# Mutations in a minibinder against a Parabacteroides MqsR family toxin

The target was a type II toxin-antitoxin system MqsR family toxin from Parabacteroides.

Target sequence: MATEDEVSQFLSQFQTKLTIFNIVFVDREKNRNALMELGITSNMRLEIIKNLVVEDYSHTITDNLLYGYGEMWVFGKDLNGEEIYIKISLGKANKSTICISFHKAEQKMAYPYKNN

Starting binder sequence: MNSKEIKKKLEKIEDFFKGAVKKFIKEYNAGNKDDAEEALSLAAITANVQADDVGKSAESEEDKKAVEEAKEFVEKLKSQYL

Folding the sequences together gives this model.
Amino acid sequence: MATEDEVSQFLSQFQTKLTIFNIVFVDREKNRNALMELGITSNMRLEIIKNLVVEDYSHTITDNLLYGYGEMWVFGKDLNGEEIYIKISLGKANKSTICISFHKAEQKMAYPYKNN
Amino acid sequence: MNSKEIKKKLEKIEDFFKGAVKKFIKEYNAGNKDDAEEALSLAAITANVQADDVGKSAESEEDKKAVEEAKEFVEKLKSQYL
């Protein structure tokens, strides 16, 4: 599990890289269906991702076999009473950031750095 | 980069993606369906980035077509499983 400072550093790097190299959304059925199920646009999805804060952090997934993408960072957000599961990666050097997952959470998420 | 080098790099990209599909099938059948789908999606993104990088050296229409055919190969194969 990443420390609070490590989450803050990741978010800073991610937001900077997103501005320079943009973001690619993984094209899977679960991710495609999520926008309709949540009643949001692709622009709203992007704004939610841009505004992630340390309190939204849940956990980090490390997988050495994910084709060089390294760590996957999981966040959660409440949207109109729906808990949203968000998994993102910095992506590869000098390439886009990646949103791997953006959909309704299938299980209640833990937020180690959230007040309350 | 000449056409022979371009073709060789594109063949390596296609071979890489075929390998990713083999891993997908194994992991999917082992019950790791969500993880398998995520991994294959990431492999497809990687393959397309590599093909685009090769495309920076493609000057002839034949070389440009070969790059697009490699990307089409990856997309068609991916769509069978995702």

All structures and binding outcomes here were computed, with no measured affinities behind them.

## Round 1: D34→S

For D34→S, the predicted call was reduced binding. On binder helix 2, D34 had formed salt bridges with target R28 and K30, which neutral serine cannot make. The variant could not be placed on the target with confidence, so the lost charge was only a tentative explanation. The starting design remained the running best.

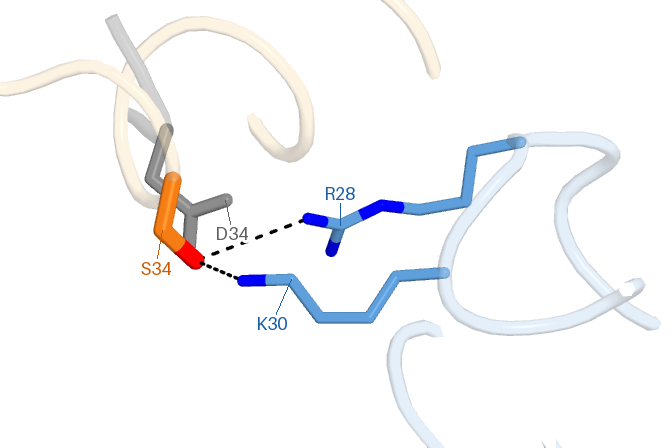
D34→S beside target R28 and K30, with the old side chain gray, the new one orange and target residues blue. The close-ups each come from a single predicted structure, whose polar contacts are dashed; some don't hold up in repeat predictions, and the text doesn't count them.

## Round 2: V49→E

Carrying V49→E, the binder was predicted to bind far more strongly, and it became the running best. Glutamate, like valine, lay against target K95 from helix 2, while binder S41 gained contact with target V26 and binder T46 a hydrogen bond to target K92. An acid plausibly suited this lysine-rich loop, although E49 itself showed no salt bridge.

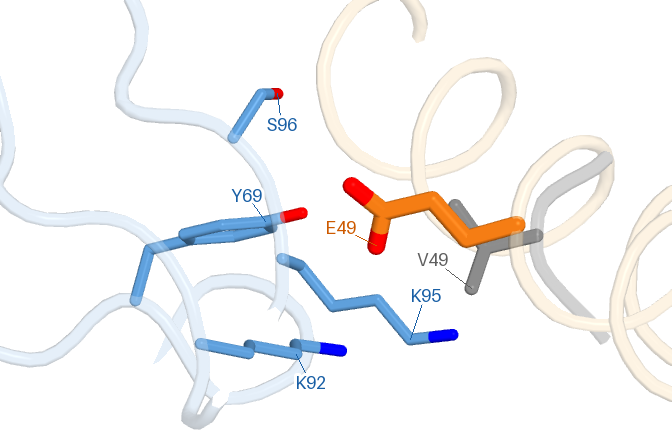
V49→E with target Y69, K92, K95 and S96.

## Round 3: A20→P

The A20→P variant showed poorer predicted binding and was dropped. Both residues touched target Y67 from helix 1, but elsewhere binder E37 lost its salt bridge to target R28 and came near the like-charged target E29. Proline lacks a backbone amide hydrogen and may have distorted the helix, shifting the interface.

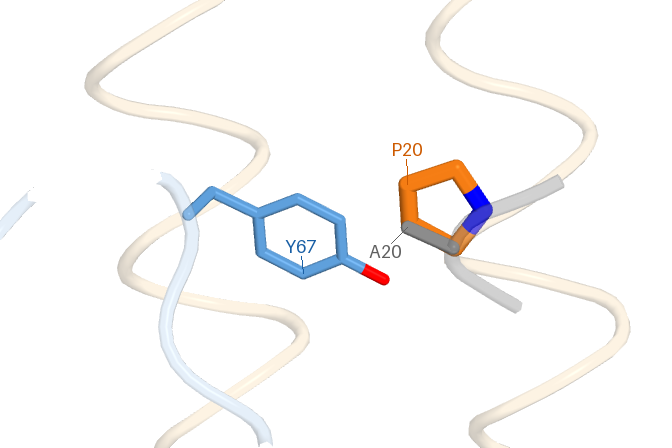
A20→P next to target Y67.

## Round 4: L42→F

With L42→F introduced, binding was expected to weaken greatly. On helix 2, leucine had nestled against target L66, Y69 and I98, and phenylalanine also reached M72 and I100. However, binder A20 parted from target Y67 and binder T46 from target K92, suggesting that the rigid ring pushed the binder out of position. Leucine stayed.

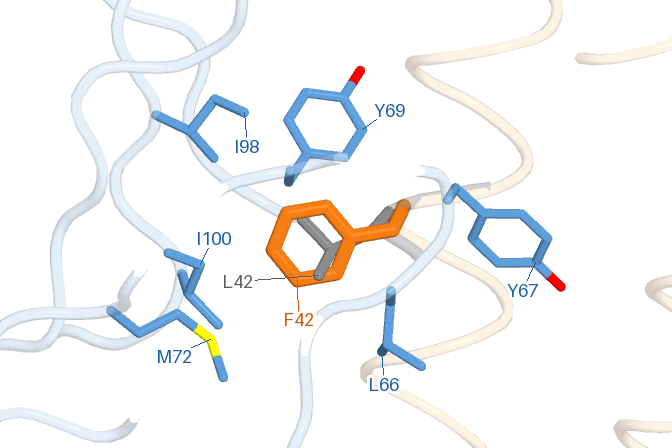
L42→F among target L66, Y67, Y69, M72, I98 and I100.

## Round 5: T46→S

The T46→S variant's modelled grip was tighter than before, making it the running best. Threonine on helix 2 had hydrogen-bonded to target Y69 and K92. Serine kept the K92 bond, rested against Y69 and bonded to it through the binder backbone, and binder E49 also gained a hydrogen bond to that tyrosine. Removing a methyl group perhaps let the ring settle closer.

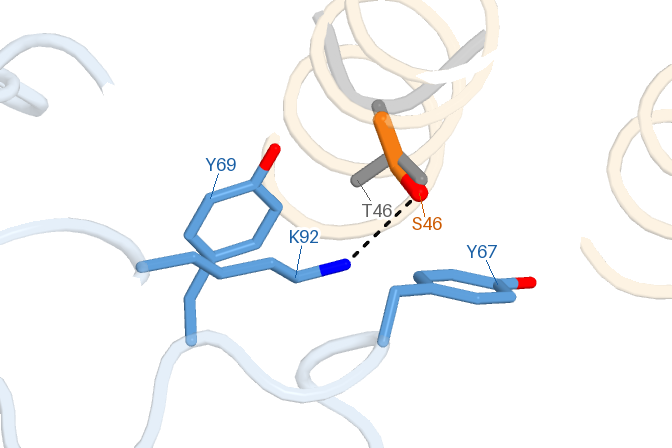
T46→S with target Y67, Y69 and K92.

## Round 6: I45→A

The prediction for I45→A was a large loss of binding, and it was discarded. Isoleucine on helix 2 had covered target V24 and I98, whereas alanine only grazed Y69, probably leaving a hydrophobic gap. Binder E37 also lost hold of target R28, and a new salt bridge from binder E49 to target K92 did not compensate.

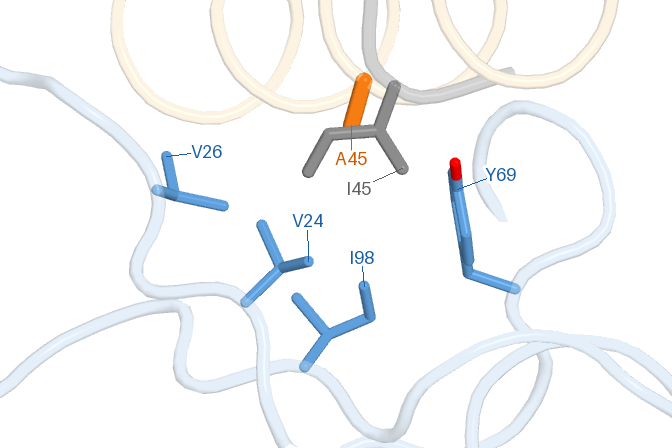
I45→A near target V24, V26, Y69 and I98.

## Round 7: D35→R + E38→D + L82→I

Carrying D35→R + E38→D + L82→I, the design was predicted to be a stronger binder and became the running best. On helix 2, D35 had lacked a steady partner, but arginine formed a salt bridge with target D63, hydrogen-bonded to N64 and lay along L65. The shorter acid at binder position 38 kept the salt bridge to target K87, added one to R28 and left I100, which binder L42 now touched.

At the binder's C-terminus, a backbone hydrogen bond to target R32 gave way to one with E29 and contact with R28. Binder D34 lost its salt bridge to target R28, so that pairing appeared dispensable here. This round alone could not divide the credit among the mutations.

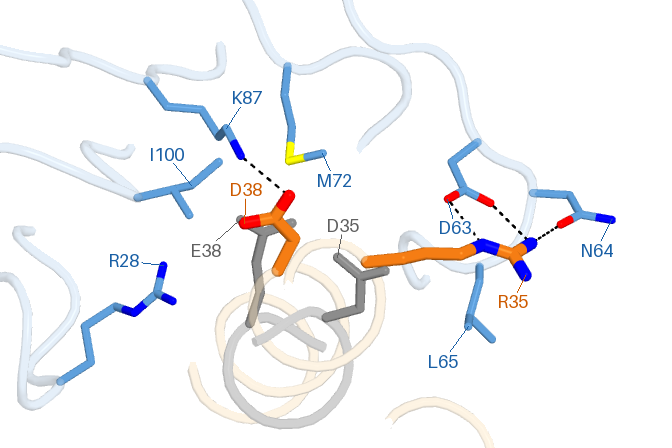
E38→D and D35→R with target R28, D63, N64, L65, M72, K87 and I100.

## Round 8: E37→Q + L42→F + D53→Q

The E37→Q + L42→F + D53→Q variant showed far poorer computed binding and was rejected. Along helix 2, Q37 replaced salt bridges to target R28 and K30 with a hydrogen bond to R28, and Q53 scarcely reached K95, its former salt-bridge partner. F42 extended to target S89, while binder S46 lost its backbone bond to target Y69. Since phenylalanine had already been unfavorable alone, the cost of neutralizing the acids remained unknown.

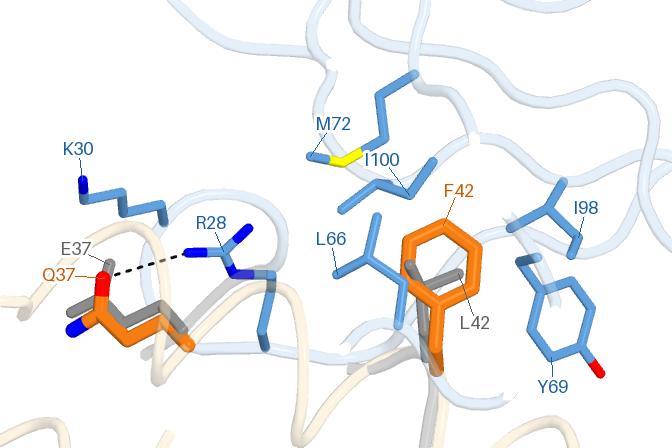
L42→F and E37→Q with target R28, K30, L66, Y69, M72, I98 and I100.

## Round 9: L42→S

Introducing L42→S was predicted to weaken binding, so leucine was retained. Serine still met target L66 and Y69 but no longer reached M72, I98 or I100. With both a small polar residue and a larger aromatic one disfavored, this hydrophobic site seemed to need a side chain of about leucine's size and shape.

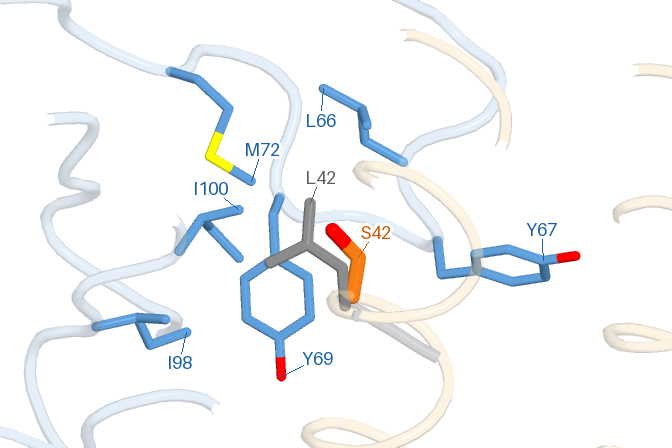
L42→S among target L66, Y67, Y69, M72, I98 and I100.

## Round 10: K56→E

The K56→E variant's predicted grip was no tighter or looser than before, and the running best stood. Lysine on helix 2 had sat near the like-charged target K95. Glutamate removed that apparent repulsion but found no lasting partner, suggesting that the position was too peripheral to matter much.

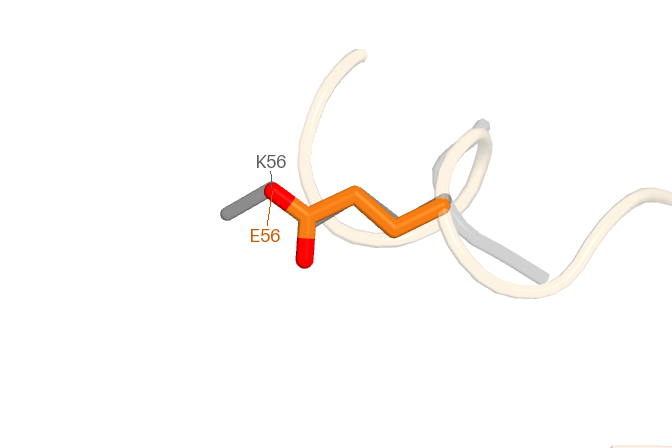
K56→E, with no target residue close enough to be drawn.

## Round 11: F16→L + A43→M + I45→F

For F16→L + A43→M + I45→F, the predicted call was sharply reduced binding, and none was kept. On helix 1, L16 lost phenylalanine's contact with target Y67, as did the unchanged A20, while M43 on helix 2 still touched that tyrosine. F45 retained target Y69 and I98 but exchanged V26 for V24. Lost aromatic packing or crowding on helix 2 could each have contributed.

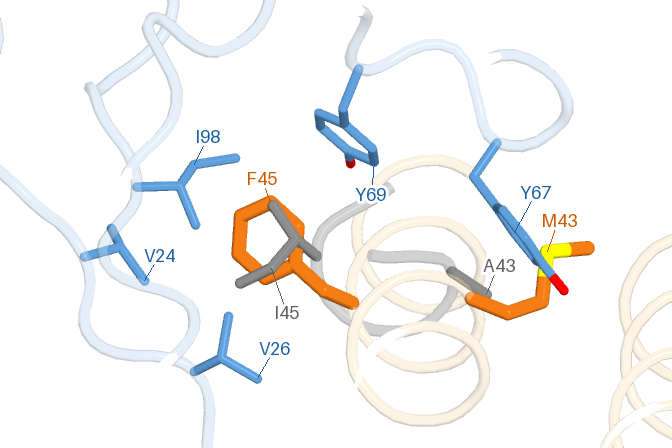
I45→F and A43→M with target V24, V26, Y67, Y69 and I98.

## Round 12: A39→G

Carrying A39→G, the binder was expected to bind about as well as the running best, which stayed in place. Alanine on helix 2 had touched target L65, whereas glycine merely brushed Y67, and binder E27 also lost contact with L65. These contacts apparently contributed little.

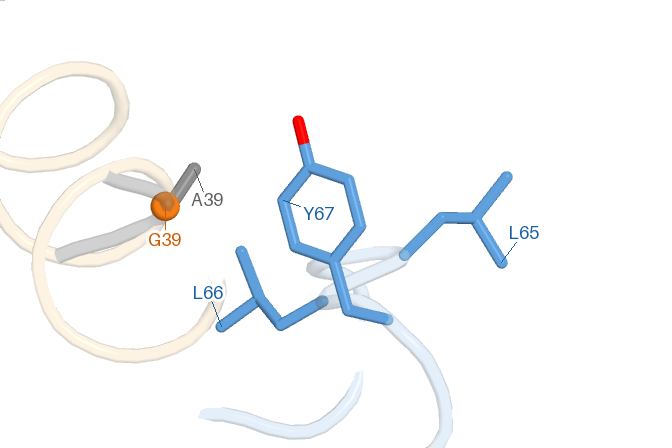
A39→G beside target L65, L66 and Y67.

## Round 13: E37→D

The E37→D variant showed essentially unchanged predicted binding and was not adopted. The shorter acid on helix 2 kept the salt bridge to target R28 but lost the one to K30, which therefore seemed of minor importance.

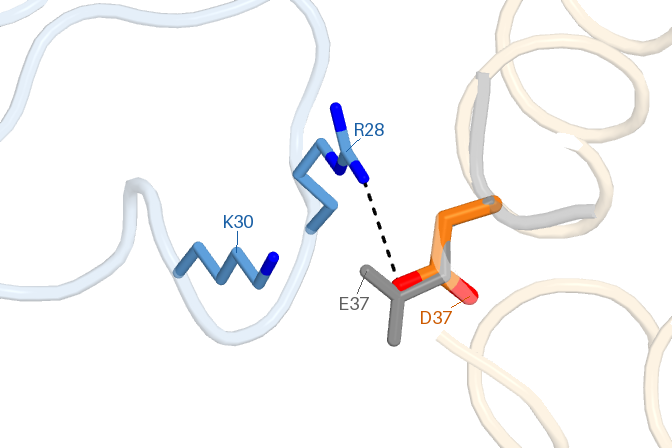
E37→D with target R28 and K30.

## Round 14: R35→Y + S41→T + E75→Q

With R35→Y + S41→T + E75→Q introduced, binding was expected to weaken greatly, and the set was discarded. Tyrosine still lay against target D63 and L65 and reached L66, but offered D63 a hydrogen bond in place of a salt bridge. T41 on helix 2 touched target V26 as serine had, and Q75 on helix 3 turned a like-charge approach to target D27 into a hydrogen bond. The lost positive charge was a plausible cause, although no mutation was tested separately.

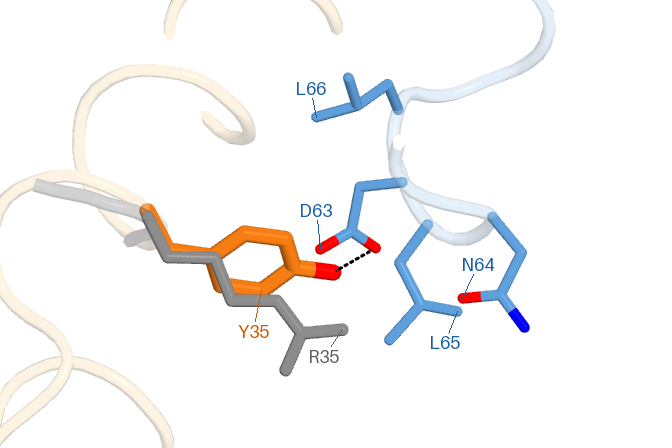
R35→Y with target D63, N64, L65 and L66.

## Round 15: I45→V

The I45→V variant's computed grip was tighter, and it became the running best. Valine kept isoleucine's contacts with target Y69 and I98 while giving up V26, so the contacts alone did not explain the gain. Given the alanine result, valine may have been large enough to cover the site yet small enough to let the helix sit comfortably.

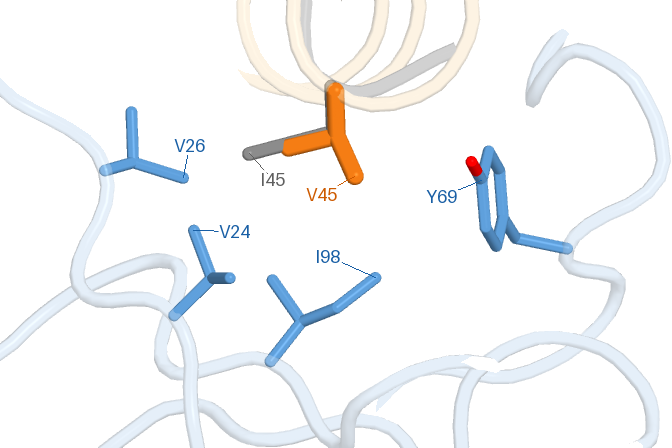
I45→V near target V24, V26, Y69 and I98.

## Round 16: S46→N + E49→I + I82→L

The prediction for S46→N + E49→I + I82→L was reduced binding, leaving the running best unchanged. N46 preserved serine's interactions with target Y69 and added a hydrogen bond to K92. I49 still touched target K95 but could not hydrogen-bond to Y69, and L82 kept the backbone bond to target E29 while losing R28. Returning to a hydrophobic residue at binder position 49 was a likely contributor given round 2, but its effect was not isolated.

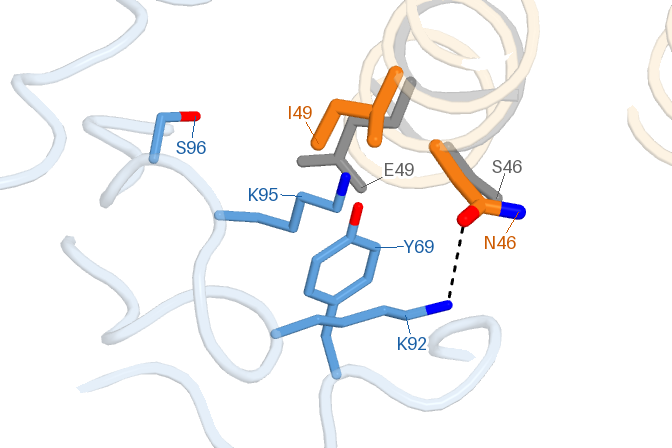
E49→I and S46→N with target Y69, K92, K95 and S96.

## Round 17: D38→E

Carrying D38→E, the design was predicted to be a far weaker binder, and aspartate was kept. Glutamate maintained the salt bridge to target K87 but touched I100 instead of M72. Binder L42 also lost target M72, and binder R35 no longer lay against target D63. The extra methylene probably displaced its neighbors, which suggested that the shorter acid had contributed to the gain in round 7.

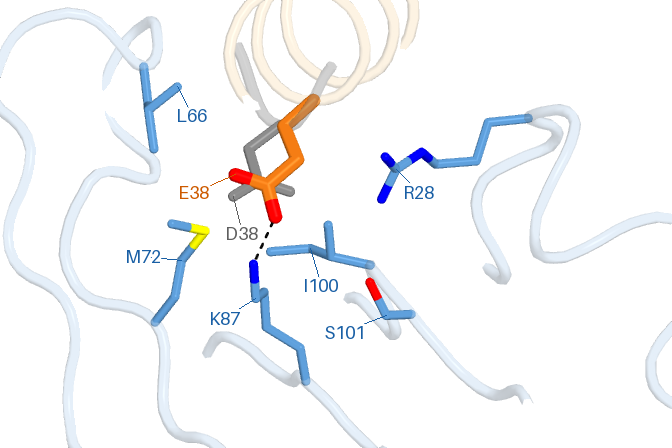
D38→E with target R28, L66, M72, K87, I100 and S101.

## The final design and the target's preferences

The best design overall came from round 15 and carried D35→R + E38→D + I45→V + T46→S + V49→E + L82→I. It was predicted to bind far better than the starting design, with a confidently modelled interface.

Final binder sequence: MNSKEIKKKLEKIEDFFKGAVKKFIKEYNAGNKDRAEDALSLAAVSANEQADDVGKSAESEEDKKAVEEAKEFVEKLKSQYI

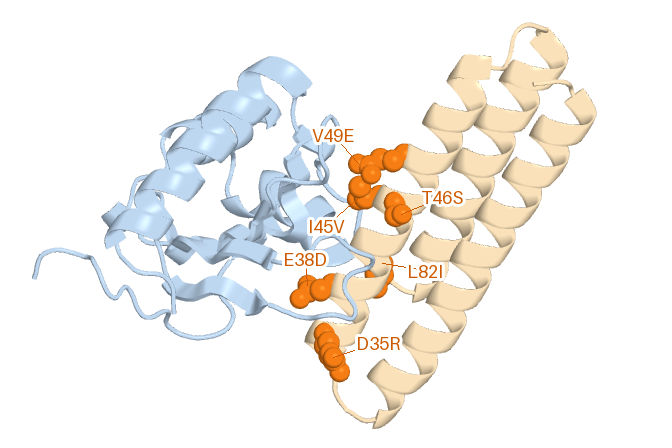
The final complex, with the target pale blue, the binder pale orange and the side chains that differ from the start as orange spheres.

The predictions favored an interface carried by binder helix 2, with closely sized side chains at its center. These were leucine at 42 against target L66, Y69, M72, I98 and I100, valine at 45 against target Y69 and I98, and serine at 46 beside target Y69. Binder F16, A20 and A43 met target Y67 in the final model, although their separate contributions were not established.

Around this center, the predictions favored the short acid aspartate at binder position 38, paired with target K87, and glutamate at 49, near target Y69 and K95. Arginine at 35 opposite target D63 had support only from combined mutations, as did isoleucine at 82. Either acid served at 37, and the changes tried at 39 and 56 made little difference.

The predictions argued against phenylalanine or serine at binder position 42, alanine at 45, glutamate at 38, proline at 20 and, less certainly, serine at 34. At the center of this site, a side chain that fitted appeared to matter more than one that reached further across the target.